The site on this alphaproteobacterial globin poses a mixed chemical problem. Its largely helical surface sets a nonpolar patch among acidic, basic and amide side chains, so an antibody Fv has to cover the patch while offering polar partners to replace the water it displaces nearby.

Target sequence: MATEAPALSPYDRIGGREVLRRITDRFYDLMDTDPAYAELRAMHAPDLSPMREALAGFLSGWCGGPRGWFEANPGKCMMSMHKPFPITRQTATQWADCMSRAIADAAPEDTEVADAMAQVLGQMAKGMARD

Starting design: VH: QVQLVQSGAEVKKPGSSVKVSCKASGYPDIYYYYSWVRQAPGQGLEYLGIIDLEDGETNYNEKFKGRVTITADKSTSTAYMELSSLRSEDTAVYYCARSPPVFDLRIFQFSVWGQGTMVTVSS VL: DVVMTQSPLSLPVTLGQPASISCRSSQSVTDDHGYKYLYWFQQRPGQSPRRLIYEASRRFSGVPDRFSGSGSGTDFTLKISRVEAEDVGVYYCMQRREDPVTFGQGTKLEIK

Modelled complex:
């Protein structure tokens, strides 16, 4: 019987937990320090630690990795987690730009998956805008 | 690193058909979209269509629907494009390009391109 | 089909100088949420195309930061801040908001 090697998930190809943590840490570091993201930062509590864990968990399950965040947050998605905040085209654009920079700065080896991730996350963020 | 290797140049007469192959190397991954784009001499790029290598589903540029058939052999990671009823204006370099299927894909990144296959249609 | 129109079609540039390429679409390629379905590709002499820019302004991995894009609606611009010899080639804009995917006719960049 001829067997083919199993296809790698996007989670595996991006670099798994370690790379996703670099991405999420960089994302919030940029949001916290770069004035280009001031409006986006203002939507968040002073302590970003819960958001760092939440985003890392979301991205993990979304990419085909461990799904603990989704199991702990049944029925939740990016949209339902943001319903108490007014998401605008401005803050969605800041989110997309900040995420694109964070992915690039984390420098994943698999650029095909990294670029796809940046594009899809940016499209999703802009789709959440209410104005 | 993935490479897309296309079949060699073809010379065809008007009214005949041509079938170009595009074989992926590197990772043995069948979860990709493969697109076909052509470029007539001295002209720009023109999109022909796309296939999902996993399930064989296709979508064609309406301009070529009825003349173009895109198929795949997932056991060899190979996509094929066949253009029938050839005319002189079909003379072009035919490129395959792929886009990752990750994230339930509404994106066409054209992330990797084949080297191109020259198809010449002349009497 | 959405018609993509580039100008200029031929662009001779002195090394180290900026270059600017315009792309106009026959209808908006920006959706109701502000997402811009506009891409730029580069084709060096004798090579296959390669991706440069997505969403009008975002560089793909490995693309030098001297390449930048801007625009919205129907009007888009690719800029090269300081042209290098390796930038010689043909540049294409592309839209995928509407089927089928369509490309501009190309802008040939040459060193004069």
């Amino acid at each position: 019987m001829a067997t083919e090697a199993p296809a790698l998930s996007p989670y595996d190809r991006i670099g798994g937990r370690e790379v996703l943590r670099r991405i999420t840490d960089r994302f919030y570091d940029l949001m916290d320090t770069d004035p280009a993201y001031a409006e986006l930062r203002a939507m968040h509590a002073p302590d970003l630690s819960p958001m760092r864990e939440a985003l890392a968990g979301f991205l993990s399950g979304w990419c085909g990795g461990p799904r603990g965040w989704f199991e702990a947050n049944p029925g939740k998605c990016m949209m339902s987690m943001h319903k108490p905040f007014p998401i605008t085209r401005q803050t969605a654009t800041q989110w997309a730009d900040c995420m694109s920079r964070a992915i690039a700065d984390a420098a994943p080896e698999d650029t095909e998956v990294a670029d796809a991730m940046a594009q899809v996350l940016g499209q999703m963020a802009k789709g959440m805008a209410r104005d | 690193q993935v490479q897309l290797v296309q079949s060699g140049a073809e010379v065809k007469k008007p009214g005949s058909s041509v079938k170009v192959s595009c074989k992926a190397s590197g990772y043995p991954d069948i979860y990709y979209y493969y697109s076909w784009v052509r470029q007539a001499p001295g002209q720009g790029l023109e999109y022909l269509g796309i296939i999902d290598l996993e399930d064989g589903e296709t979508n064609y540029n309406e301009k070529f629907k009825g003349r173009v058939t895109i198929t795949a052999d997932k056991s060899t990671s190979t996509a094929y494009m066949e253009l029938s009823s050839l005319r002189s204006e079909d003379t072009a370099v035919y490129y395959c390009a792929r886009s990752p299927p990750v994230f339930d894909l509404r994106i066409f990144q054209f992330s990797v391109w084949g080297q191109g296959t020259m198809v010449t249609v002349s009497s | 089909d959405v018609v993509m129109t580039q100008s200029p079609l031929s662009l001779p540039v002195t090394l180290g100088q900026p270059a600017s390429i315009s792309c106009r679409s026959s209808q908006s390629v920006t959706d109701d949420h502000g997402y811009k379905y506009l891409y730029w590709f580069q084709q060096r002499p004798g090579q296959s195309p390669r991706r440069l820019i997505y969403e009008a302004s975002r560089r793909f991995s490995g693309v030098p930061d001297r390449f930048s894009g801007s625009g919205s609606g129907t009007d888009f611009t690719l800029k090269i801040s300081r042209v290098e010899a390796e930038d010689v080639g043909v540049y294409y804009c592309m839209q995928r908001r509407e089927d089928p995917v369509t490309f501009g006719q190309g802008t040939k960049l040459e060193i004069k």

Every structure here is predicted, and every statement about binding is inferred from those structures rather than measured. Numbering is sequential along each chain. Antibody residues are marked heavy or light, and all others belong to the target. Each step makes a change to the reference, the best design up to that point.

## Step 1: heavy Q109R

Heavy Q109R has lower predicted affinity than the reference. The glutamine, in CDR-H3, rests against target A116 and hydrogen bonds to Q119. Arginine is longer and charged, and may fit poorly in a space suited to a neutral amide, although the variant yields no reliable pose to confirm this. Glutamine stays.

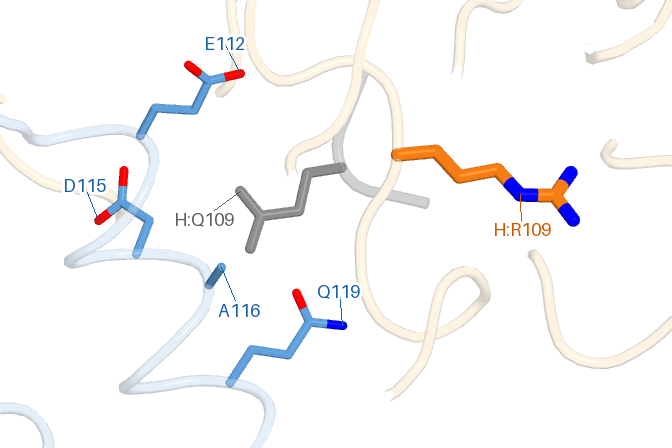
Heavy Q109R near target E112, D115, A116 and Q119, with the old side chain in gray, the new one in orange and target residues in blue. In every panel, a dashed line is a polar contact in that particular model; the description keeps to bonds found in a majority of the models.

## Step 2: heavy I107R

The outcome of heavy I107R is a large loss of predicted binding. This CDR-H3 isoleucine lies against target Q119 and V120, and with arginine the complex can no longer be placed with confidence. A likely cost is bringing a long, charged group against nonpolar V120 with no acid to pair with it. The change is dropped.

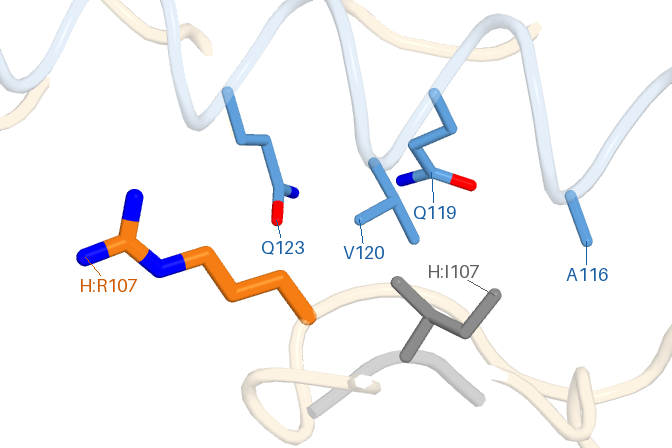
Heavy I107R with target A116, Q119, V120 and Q123.

## Step 3: light R58H

Light R58H leaves computed binding about level with the reference. The CDR-L2 arginine forms a salt bridge with target D97 but also sits near the like charge of K126, whereas histidine only grazes K126. Giving up an attraction and a repulsion together may roughly cancel. The reference keeps arginine.

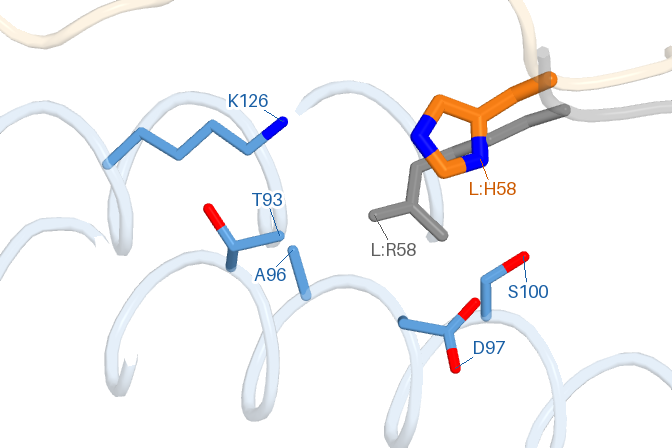
Light R58H with target T93, A96, D97, S100 and K126.

## Step 4: light S61G

Light S61G seems to hurt predicted binding badly. The CDR-L2 serine touches target T111 and hydrogen bonds to D115 through both its backbone and its side chain. Glycine removes the hydroxyl and makes the backbone more flexible, which could undermine both kinds of bond. The variant's pose is uncertain, and serine is retained.

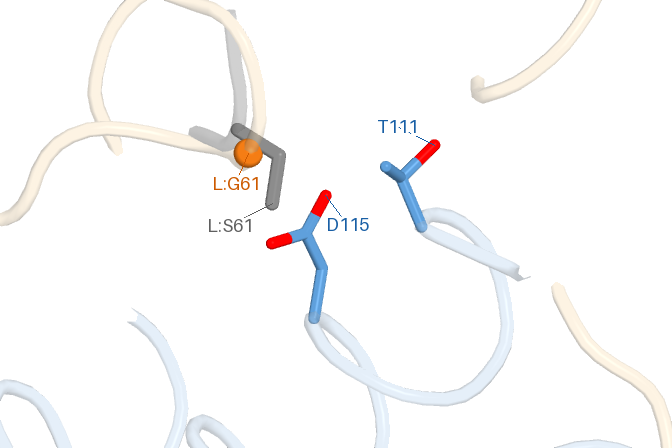
Light S61G beside target T111 and D115.

## Step 5: heavy F103G

Heavy F103G has far higher predicted affinity than the reference. The CDR-H3 phenylalanine contacts the nonpolar patch at target P10, W62, C63, A116, M117 and V120. Glycine merely brushes W62, but neighboring heavy V102 now settles against W62, A116 and M117. Elsewhere, light Y37 loses its hydrogen bond to Q123.

One reading is that the ring, for all its contacts, is too bulky to let the loop seat well, and that its removal lets valine cover the patch. Glycine's backbone freedom may also contribute. This variant becomes the reference.

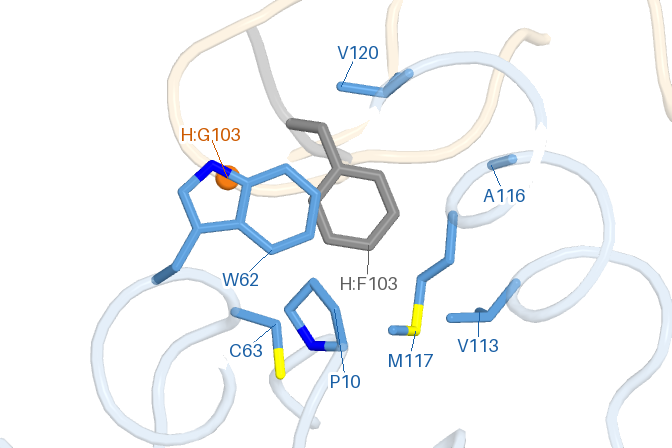
Heavy F103G among target P10, W62, C63, V113, A116, M117 and V120.

## Step 6: heavy L105I

Heavy L105I brings a gain in modelled binding. Leucine and isoleucine both lie against target V120 from this CDR-H3 position. The new contacts appear in CDR-H1, where heavy D29 gains a backbone-to-backbone hydrogen bond with L8 and closer contact with L8 and R13. Branching nearer the backbone might adjust how the Fv sits, but the local contacts do not explain the gain. The change is carried forward.

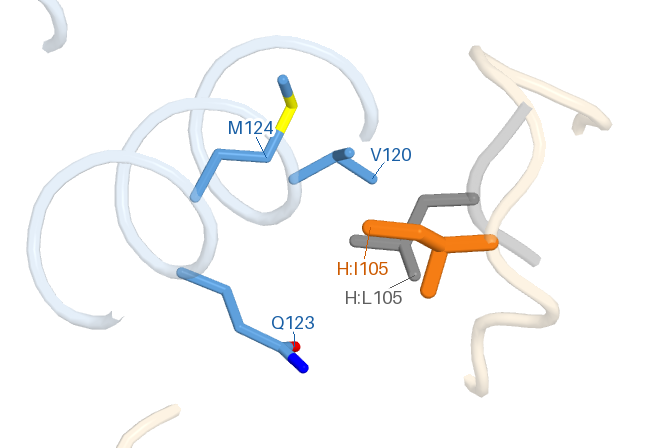
Heavy L105I with target V120, Q123 and M124.

## Step 7: heavy S111E

With heavy S111E, predicted binding is sharply down against the reference. The CDR-H3 serine sits against target E112 and hydrogen bonds to it. Glutamate would replace a small donor with a larger negative group beside that acid, so repulsion and crowding are plausible causes. No dependable pose emerges, and serine stays.

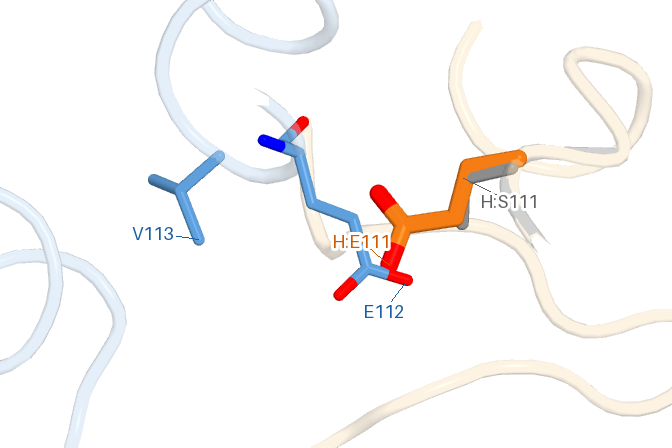
Heavy S111E laid onto the earlier design's pose, beside target E112 and V113.

## Step 8: heavy R98G

Heavy R98G appears very damaging to computed binding. The arginine at the base of CDR-H3 forms a salt bridge with target E112, despite lying near positively charged R13. Glycine gives up that bridge and perhaps some support for the loop, and the pose becomes uncertain. What arginine supplies seems to outweigh the nearby repulsion, and it is kept.

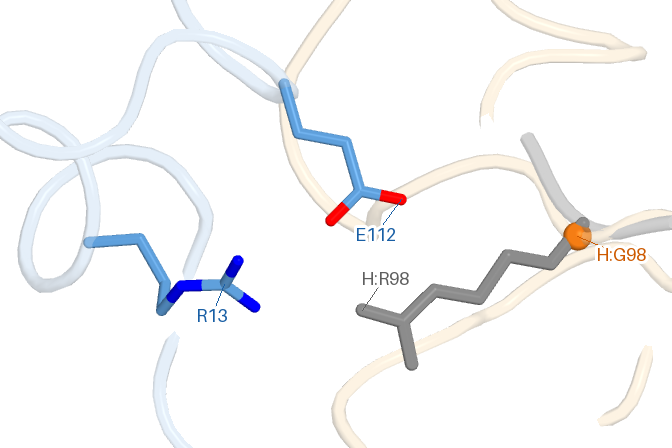
Heavy R98G laid onto the earlier design's pose, with target R13 and E112.

## Step 9: light Y54I

Light Y54I has far lower predicted affinity than the reference. Although a framework residue, the tyrosine lies directly against target Q119. A shorter, branched isoleucine probably cannot reproduce the flat surface of the ring, though there is no trustworthy pose to inspect. The reference is unchanged.

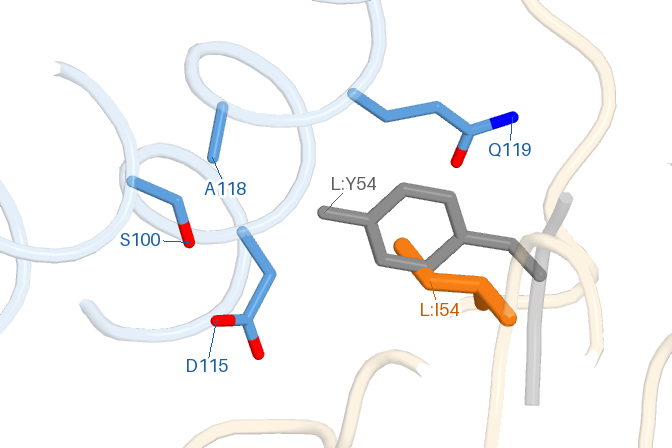
Light Y54I with target S100, D115, A118 and Q119.

## Step 10: heavy D29V

The result of heavy D29V is a loss of predicted binding. The CDR-H1 aspartate contacts target L8 and R13, with a backbone hydrogen bond to the former and a salt bridge to the latter. Valine keeps only a glancing contact with R13. Heavy Y27 gains contact with L8, while heavy I30 loses R13 and light Y35 loses K126. The missing charge pair is the simplest explanation, and aspartate stays.

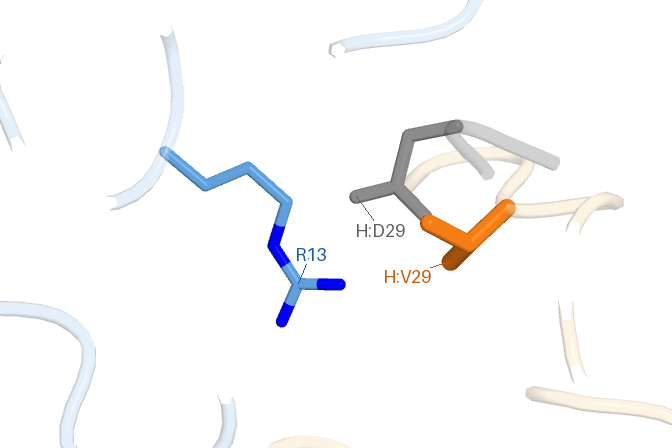
Heavy D29V beside target R13, with the old binder laid onto the new pose.

## Step 11: light H33D

Light H33D sends modelled binding far below the reference. The CDR-L1 histidine rests on target K126 and G127 and hydrogen bonds to the backbone of G127 and A129. Aspartate still touches K126 and G127 but makes neither bond, perhaps because its side chain cannot donate to backbone carbonyls.

Heavy D29 also loses the contacts it gained in step 6. New contacts from heavy P28 to A5, heavy I105 to M124 and light R58 to D97 apparently do not compensate. Histidine is retained.

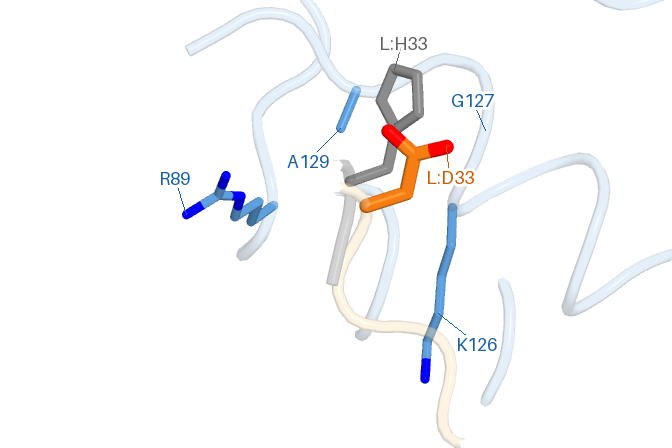
Light H33D with target R89, K126, G127 and A129.

## Step 12: heavy P101K

Heavy P101K seems to help predicted binding. At this CDR-H3 position, proline and lysine alike scarcely reach target P10, and lysine forms no salt bridge with the target. The contacts shift in CDR-H1: heavy Y31 gains L8, S9 and P10, while heavy D29 gives up its backbone bond to L8 and its close contact with L8 and R13. Releasing proline's backbone constraint may allow this rearrangement, but the link is indirect. The variant becomes the reference.

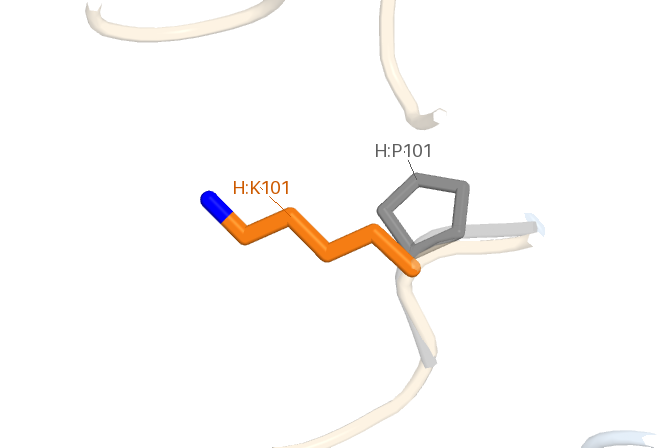
Heavy P101K, with no target residue close enough to be drawn.

## Step 13: heavy I107P

Heavy I107P has predicted affinity similar to the reference. Isoleucine now contacts target A116, Q119 and V120, and proline trades these for a backbone hydrogen bond to Q119. Heavy Q109 gains a bond to the A116 backbone and contact with Q119 but no longer rests on D115, and heavy I105 loses M124. The exchanges appear to balance. Taken with step 2, this suggests that the position accepts compact, uncharged residues. Isoleucine stays.

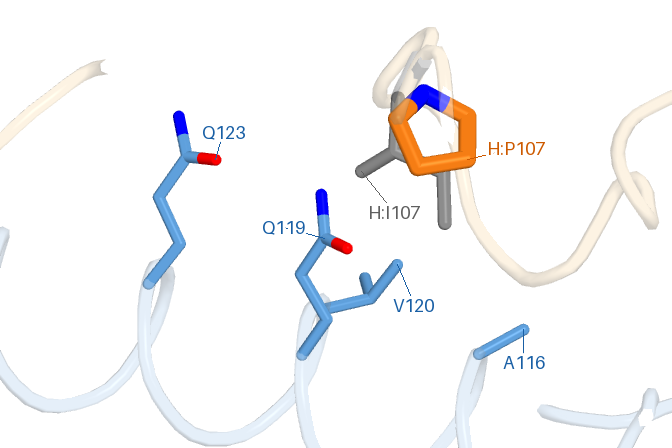
Heavy I107P with target A116, Q119, V120 and Q123.

## Step 14: heavy Y27L

Heavy Y27L makes no real difference to computed binding. The CDR-H1 tyrosine touches target A5 in the N-terminal loop, while leucine finds no consistent partner. This peripheral contact probably contributes little. The reference keeps tyrosine.

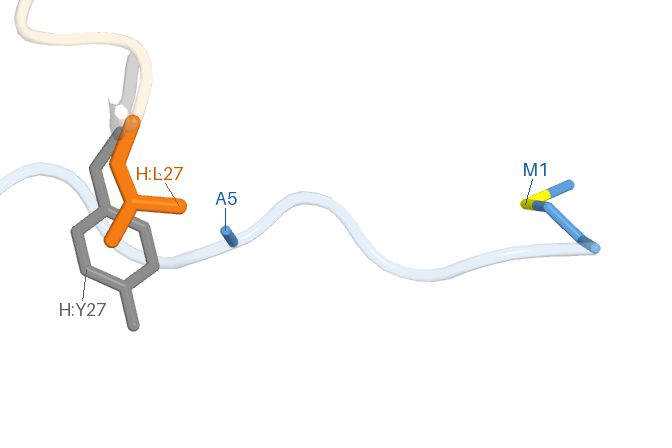
Heavy Y27L near target M1 and A5.

## The best design and what the target favors

The best design overall carries heavy F103G, L105I and P101K. It is predicted to bind far better than the start, and its interface is modelled with confidence.

Final design: VH: QVQLVQSGAEVKKPGSSVKVSCKASGYPDIYYYYSWVRQAPGQGLEYLGIIDLEDGETNYNEKFKGRVTITADKSTSTAYMELSSLRSEDTAVYYCARSPKVGDIRIFQFSVWGQGTMVTVSS VL: DVVMTQSPLSLPVTLGQPASISCRSSQSVTDDHGYKYLYWFQQRPGQSPRRLIYEASRRFSGVPDRFSGSGSGTDFTLKISRVEAEDVGVYYCMQRREDPVTFGQGTKLEIK

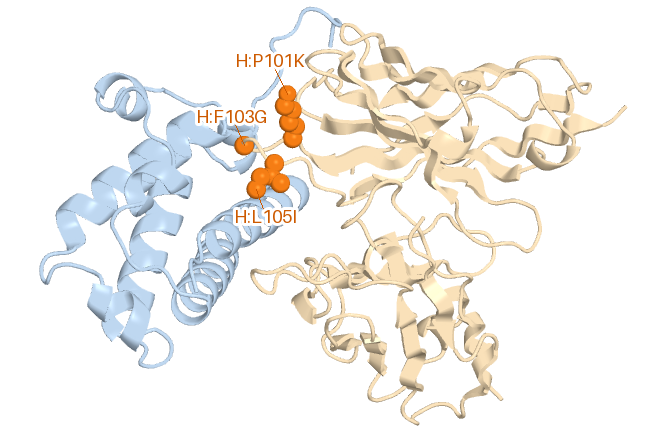
The whole final complex, with the target in pale blue, the binder in pale orange and the side chains that differ from the start as orange spheres.

Over the nonpolar patch, the predictions favor modest aliphatic side chains: heavy V102 against target P10 and W62, and heavy I105 and I107 around V120. They prefer glycine to phenylalanine at heavy 103 and lysine to proline at heavy 101, possibly because of how the loop seats.

Around the patch, they favor matched polar partners. Target E112 takes a positive charge from heavy R98 and a small hydroxyl from heavy S111, while R13 pairs with acidic heavy D29. Light S61 supplies hydrogen bonds to D115, light Y54 an aromatic surface for Q119, and light H33 hydrogen bonds to the backbone at G127 and A129.

The predictions argue against arginine at heavy 107 or 109, acids at heavy 111 or light 33, and stripping away these polar and aromatic partners. Light 58 and heavy 27 look more permissive, though each is tested with only one substitute.